# Fitting a minibinder to a DUF302 protein

A leucine sits among charged side chains on one helix of our target, a DUF302 domain-containing protein from Pseudomonadota. Facing it are helices 2 and 3 of a 93-residue minibinder.

Target sequence: MRNLLLAAVAATATAVHAADPSPIVTYSKKAKFEDVRDDLRLAIEGKGLVIDYQSYVNRMLERTGRDVGSARKLYVDVQAFVFCSAALSRKTMEADTANAALCPYSIAVYATAAEPDKVHVAYRRPWRPDGSGASKAALKEVEALLDRIAREAIGLRK

Starting binder: SGQELLARIEELKDSGNPSDDEILELRRMAQRLYTPFEERIKAEYARSGDERDAALYDDLKARWQAFVTSDAEDIDYDALRSLALDMIEFLSQ

The two are predicted to dock like this:
């Protein structure tokens, strides 16, 4: 019984909508949070990138003292890795010095309380609608790097 | 554990041709030792300002980067074992 597993999920991406693409790209899989977090770190460091710091966002949410209600915990966990690529960051800033505002880059990993076994890896697209052609091309290279890392962290392209 | 990593390094070195899955497992095991090492040495340096901590971190980070950027067939197992032993020693203090 070989059923149809046509296309299983290849089309689930989507962040793109309407006139402008979504500024956030997200991938997910069923897994333990810690496994995806550690795989994300390996994917970043395996590209020769240096992680500037690891942000424990969930700890910050807990420390702010805001009671989100006993029934409304947002995340089982949420963390982010912050890093630069020396070559690509220099390339974007040579194209337009204002691109300094887009560096460093980060990729988040999270699991929501509502779906604790579904782990997400997400990044913000380094994109500017008002840039020169050279700036847009350089930022597209950064986006491609972020996307390769995010897909690798969830086991796509393996 | 650090001892499990040391044993696995030796097994894969002796194997001579580990599979892609075995290499991924090795990298995950090594990452799980490196992460607490990095967190602890950064915290110690932030507290102490001791340049010996900064020098130790710089050295082990460079060796870690050499490992994580190696292709599977180029992994230097002796270097990885030495790095693992140094991290285990730091964490045991």
């Amino acid at each position: 019984m070989r059923n149809l597993l046509l296309a299983a999920v290849a089309a689930t991406a989507t962040a793109v909508h309407a006139a402008d693409p979504s500024p956030i790209v997200t991938y997910s899989k069923k897994a333990k949070f810690e496994d995806v977090r550690d795989d994300l770190r390996l994917a970043i460091e395996g590209k020769g990138l240096v992680i500037d710091y690891q942000s424990y966002v969930n700890r910050m949410l807990e420390r702010t003292g805001r009671d989100v209600g006993s029934a409304r915990k947002l995340y089982v966990d949420v963390q982010a890795f912050v890093f630069c690529s020396a070559a690509l960051s220099r390339k974007t800033m040579e194209a337009d010095t204002a691109n300094a505002a887009l560096c460093p880059y980060s990729i988040a990993v999270y699991a929501t309380a509502a779906e604790p076994d579904k782990v997400h890896v997400a990044y913000r697209r380094p994109w500017r609608p008002d840039g020169s052609g050279a700036s847009k091309a350089a930022l597209k290279e950064v986006e491609a790097l972020l996307d390769r890392i995010a897909r690798e962290a969830i086991g796509l392209r393996k | 554990s650090g001892q499990e990593l040391l044993a696995r390094i030796e097994e894969l070195k002796d194997s001579g041709n580990p599979s892609d899955d075995e290499i991924l497992e090795l990298r995950r095991m090594a990452q799980r030792l490196y992460t607490p090492f990095e967190e602890r040495i950064k915290a110690e340096y932030a507290r102490s300002g001791d340049e010996r901590d900064a020098a130790l971190y710089d050295d082990l980070k460079a060796r870690w980067q050499a490992f994580v950027t190696s292709d599977a067939e180029d992994i230097d197992y002796d270097a990885l074992r030495s790095l693992a032993l140094d991290m285990i020693e730091f964490l045991s203090q």

That leucine is the target's L42, flanked by D35, D38, D39, R41 and E45. Each trial edits the running best, which at first is the starting binder. Every structure and effect on binding described here comes from computation, not experiment.

## Helix 2 and the surface around target L42

The first trial, R27M, replaces a binder arginine that rests against target L42. Predicted affinity is about level, so the edit is not kept. The variant cannot be placed reliably on the target, but methionine may be standing in for the hydrocarbon stem of arginine.

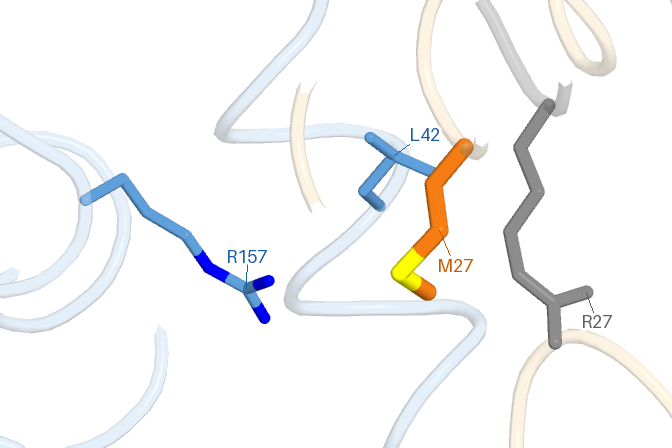
R27M near target L42 and R157, with the old side chain gray, the new one orange and target residues blue. Throughout, dashed lines are the polar contacts of just the one model drawn; some don't hold up in repeat predictions, and the text doesn't count them.

R28E reverses the charge of a binder arginine that forms a salt bridge with target D39. Set against the running best, its computed affinity comes out behind. The new contacts are uncertain, though an acid facing an aspartate would plausibly turn attraction into repulsion.

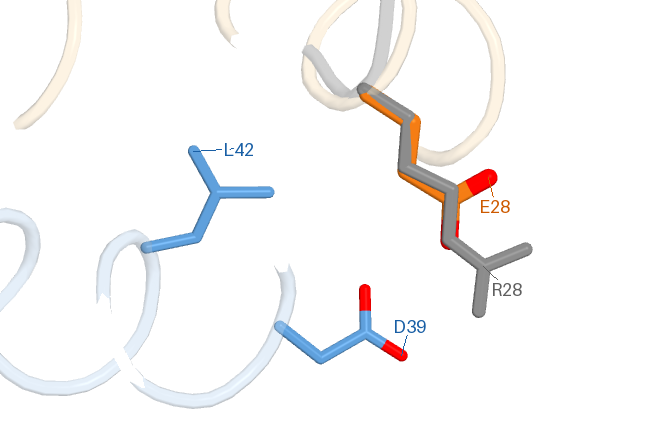
R28E laid onto the earlier design's pose, with target D39 and L42.

Q31Y puts tyrosine in place of a binder glutamine lying against target R41 and L42. Its modelled binding is judged worse. No dependable structure emerges, so it is only an inference that the ring is too bulky for this spot.

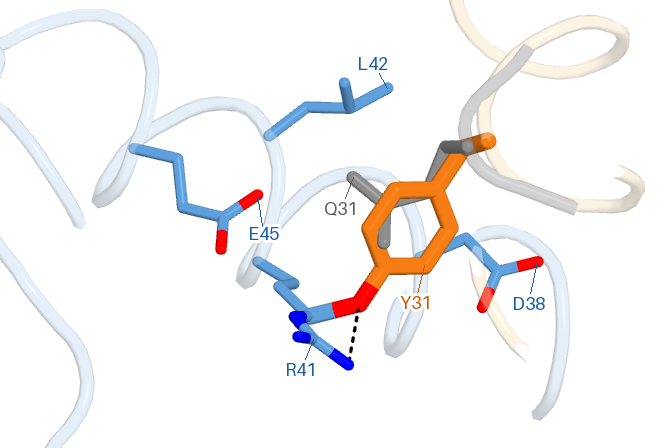
Q31Y with target D38, R41, L42 and E45.

The next trial combines R27L, E39A and K42R. On the binder, R27 touches target L42, E39 hydrogen-bonds to target Y56, and K42 grazes target D52. The calculations indicate that the trio disfavors complex formation. Losing the hydrogen bond could contribute, but the geometry is unresolved and no edit can be singled out.

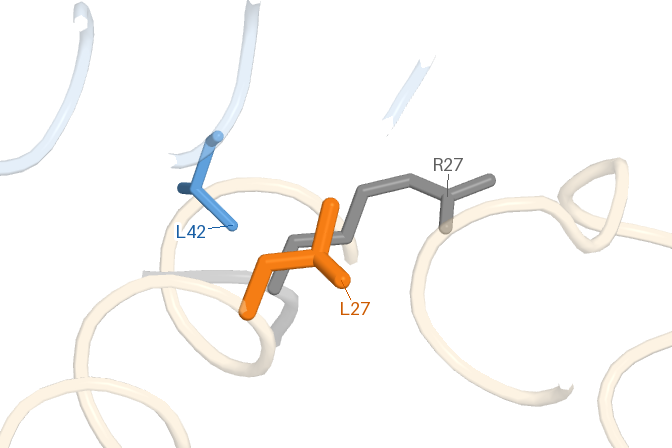
R27L beside target L42.

R32H, Y34F and E39P also arrive together. Binder R32 pairs with target D35 and D38, Y34 brushes target R41 and E45, and E39 bonds to target Y56. The prediction is a loss of affinity, again without a trustworthy structure. Histidine is a short, mostly neutral substitute for arginine, and proline tends to disrupt helices, so either might matter. The starting binder remains the running best.

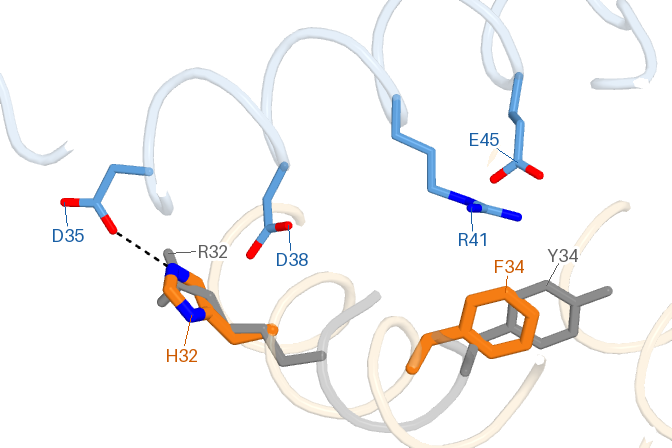
R32H and Y34F with target D35, D38, R41 and E45.

## Around target E45 and the neighboring loop and strand

Q65M changes a glutamine on binder helix 3 that only skims target E45, G48 and L49. Its predicted affinity comes out ahead, making it the running best. Methionine settles against target E45 and G48, while binder K61 gains contact with target V50 and binder R32 loses its salt bridge to target D38. A flexible, nonpolar side chain probably suits the glutamate's carbon stem and the close approach that glycine allows.

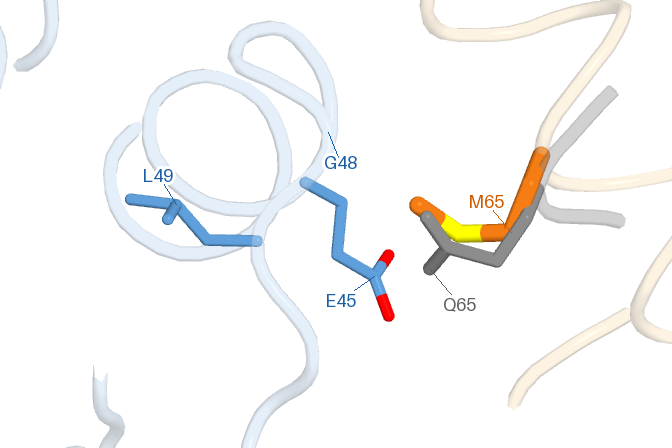
Q65M with target E45, G48 and L49.

With M65 in place, a trial makes R27S, E39A and K61R. The old binder residues respectively lean on target L42, lightly touch target Y56 and rest on target V50. Computed binding is judged far worse, and the edits are dropped. Serine may be too small and polar to cover the leucine, but the variant's placement is uncertain and the other edits could share the cost.

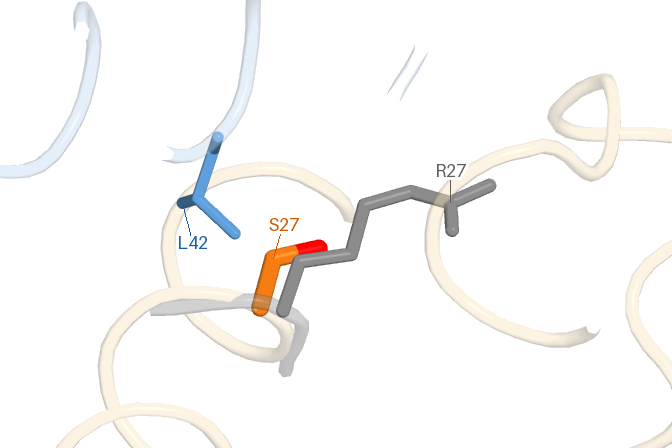
R27S beside target L42.

E39F alone puts an aromatic ring where the binder's glutamate just reaches target Y56. The calculations find it roughly neutral toward complex formation, and it is not kept. The phenylalanine finds no lasting partner, and binder K61 loses its contact with target V50. Neither side chain at position 39 seems to contribute much in this background.

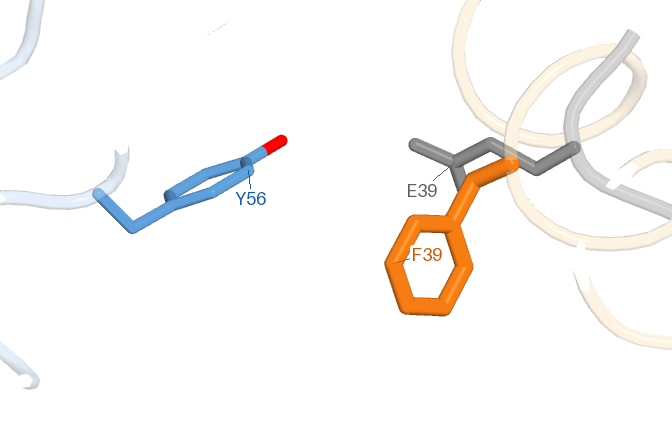
E39F with target Y56.

W64Y swaps out a helix 3 tryptophan that hydrogen-bonds to target E45. Predicted affinity is near parity, so tryptophan stays. Tyrosine preserves the bond and also lies against E45, while binder R32 regains its bridge to target D38 and binder V68 reaches target L42. Either aromatic hydrogen-bond donor appears able to do the job.

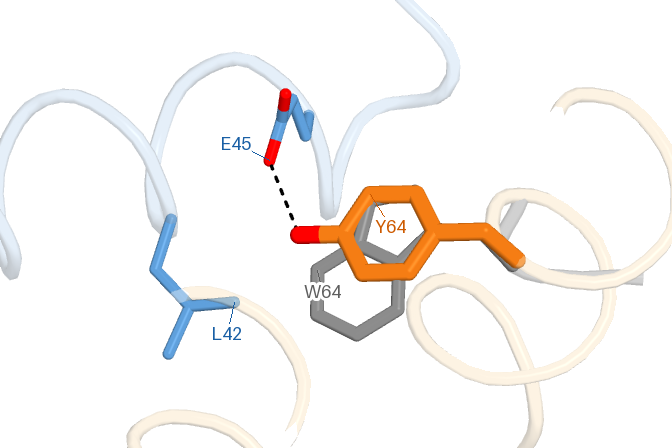
W64Y with target L42 and E45.

V68L enlarges a binder valine that sits against target E45. Its modelled affinity comes out ahead, and the variant becomes the running best. Leucine touches both L42 and E45 on the target, although binder Q31 loses contact with target R41. The longer side chain likely helps by covering more nonpolar surface.

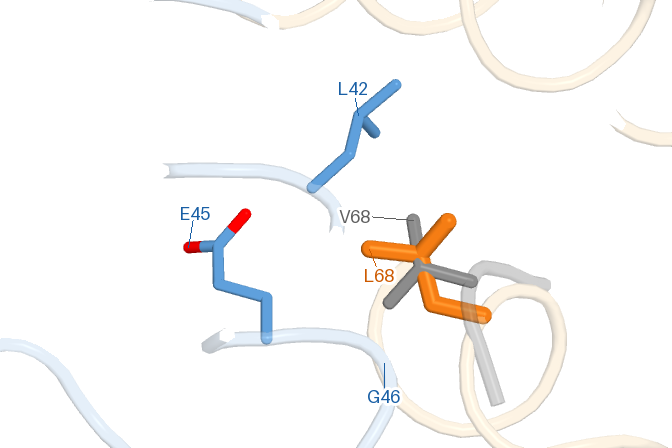
V68L with target L42, E45 and G46.

## The center of the interface and its charged border

The next trial makes D14A, Q31V and L68V. Binder D14, on helix 1, has no stable contact with the target. Binder Q31 hydrogen-bonds to the backbone of target D38 and lies against D38 and L42, while binder L68 spans target L42 and E45. Predicted binding is judged far better, and all three edits carry forward, including the return to valine at 68.

A14 still makes no lasting contact. V31 keeps the packing against target D38 and L42 without the hydrogen bond, and V68 touches only target E45. Binder R28 and R32 both gain salt bridges to target D35, with R28 also resting against it. A compact valine at 31 may let helix 2 seat more snugly, and alanine may steady helix 1, but the trial does not separate these effects.

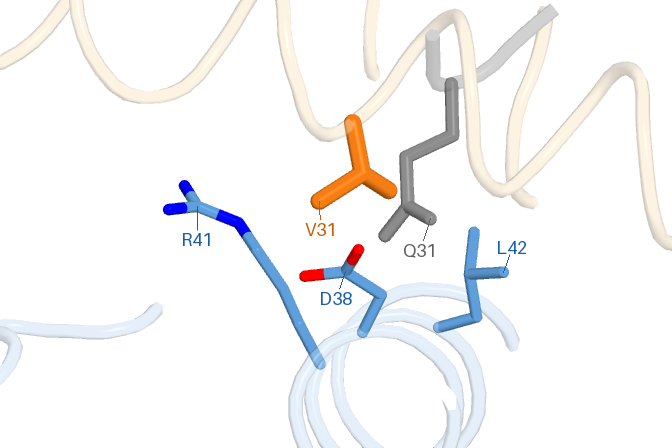
Q31V with target D38, R41 and L42.

E38Y replaces the binder glutamate that forms a salt bridge with target R41. The calculations indicate that it strongly disfavors complex formation, so glutamate stays. Tyrosine hydrogen-bonds to the backbone of target I51, and binder V31 gains contact with target R41. However, the salt bridge is gone, binder T35 loses its hydrogen bond to that arginine, and binder E39 lets go of target Y56. The glutamate seems to support a polar network that the new contacts cannot replace.

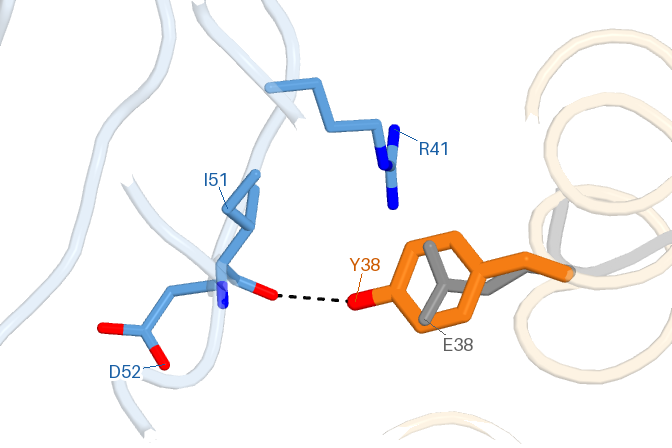
Binder edit E38Y with target R41, I51 and D52.

L24Y alters a helix 2 leucine that scarcely reaches target D39 and L42. The result is a predicted loss of affinity, and leucine is retained. Tyrosine both touches and hydrogen-bonds to target D39, while binder E39 trades its hydrogen bond with target Y56 for a salt bridge with target R59. These contacts do not readily explain the loss.

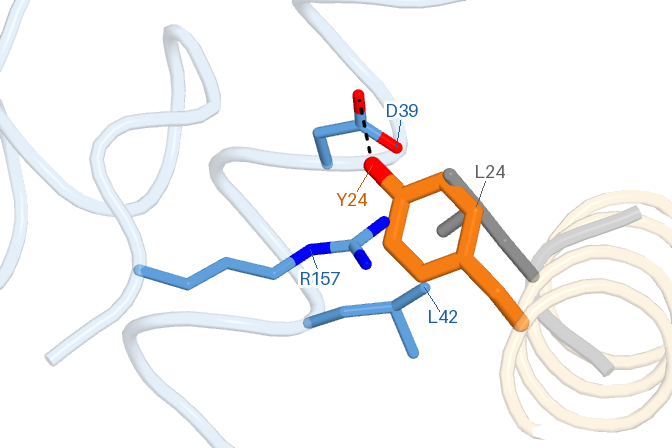
L24Y with target D39, L42 and R157.

R27L, K42H and M65K span both contacting helices. Binder R27 rests on target L42, K42 now hydrogen-bonds to the backbone of target D52, and M65 covers target E45 and G48. Computed affinity comes out far behind the running best. Leucine keeps the contact with target L42, but histidine has no steady partner and lysine retains only target G48. Binder E38 also loses its bridge to target R41. Any of these losses could contribute, and none of the edits is kept.

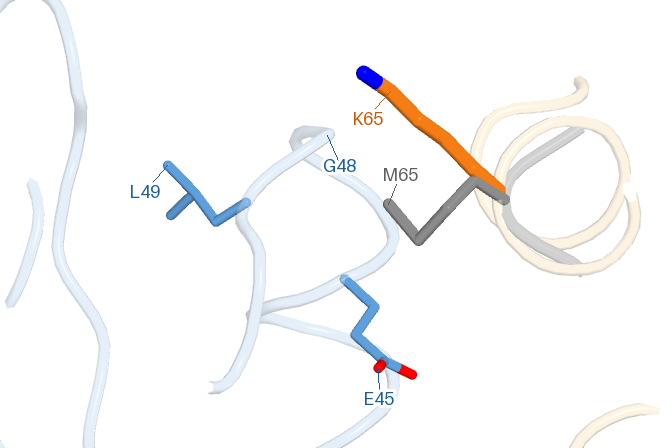
M65K with target E45, G48 and L49.

R32M removes a binder arginine that bridges to target D35 and D38, lies against D38 and hydrogen-bonds to the backbone of target E34. It also sits close to the like charge of target R37. The variant's modelled binding is judged worse. Methionine merely grazes target D38, and binder T35 loses its bond to target R41. The arginine's attractions apparently outweigh any repulsion from its positive neighbor.

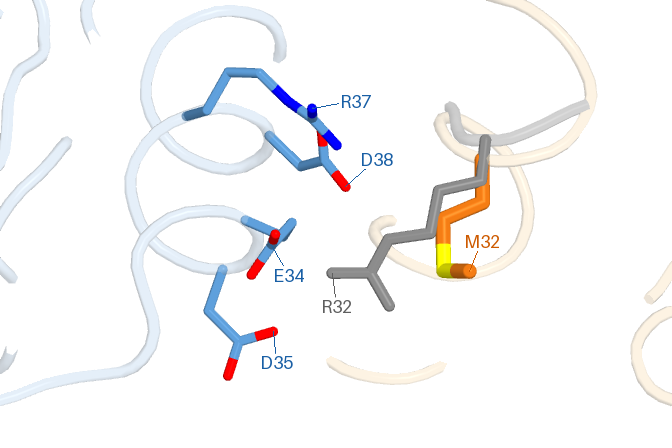
R32M with target E34, D35, R37 and D38.

## The whole interface

The best design of the series differs from the start by D14A, Q31V and Q65M. Its predicted binding is far better than the starting binder's, and its interface is modelled with confidence.

Final binder: SGQELLARIEELKASGNPSDDEILELRRMAVRLYTPFEERIKAEYARSGDERDAALYDDLKARWMAFVTSDAEDIDYDALRSLALDMIEFLSQ

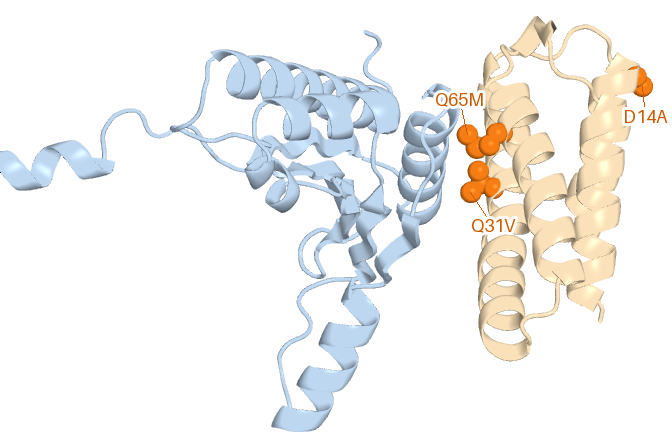
The final complex, with the target pale blue, the binder pale orange and side chains that differ from the start as orange spheres.

The predictions favor nonpolar packing bordered by complementary charges. On binder helix 2, that means a long side chain at 27, arginine or methionine, near target L42. The best design has a compact valine at 31, though it is never tested alone. Binder arginines at 28 and 32 meet the target's D35, D38 and D39. A glutamate at binder position 38, supported by Y34 and T35, engages target R41, while binder E39 and K42 reach the target's strand at Y56 and D52.

On helix 3, the predictions favor methionine at 65 against target E45 and G48, and accept tryptophan or tyrosine at 64 as a hydrogen-bond donor to E45. Position 68 suits an aliphatic residue: leucine comes out ahead as a single edit, while the best design carries valine. Next to it, binder T69 covers target G46.

The changes to avoid, according to the models, are removing the positive charge at binder position 32, reversing it at 28, and placing tyrosine at 24, 31 or 38, even where the ring offers a new hydrogen bond.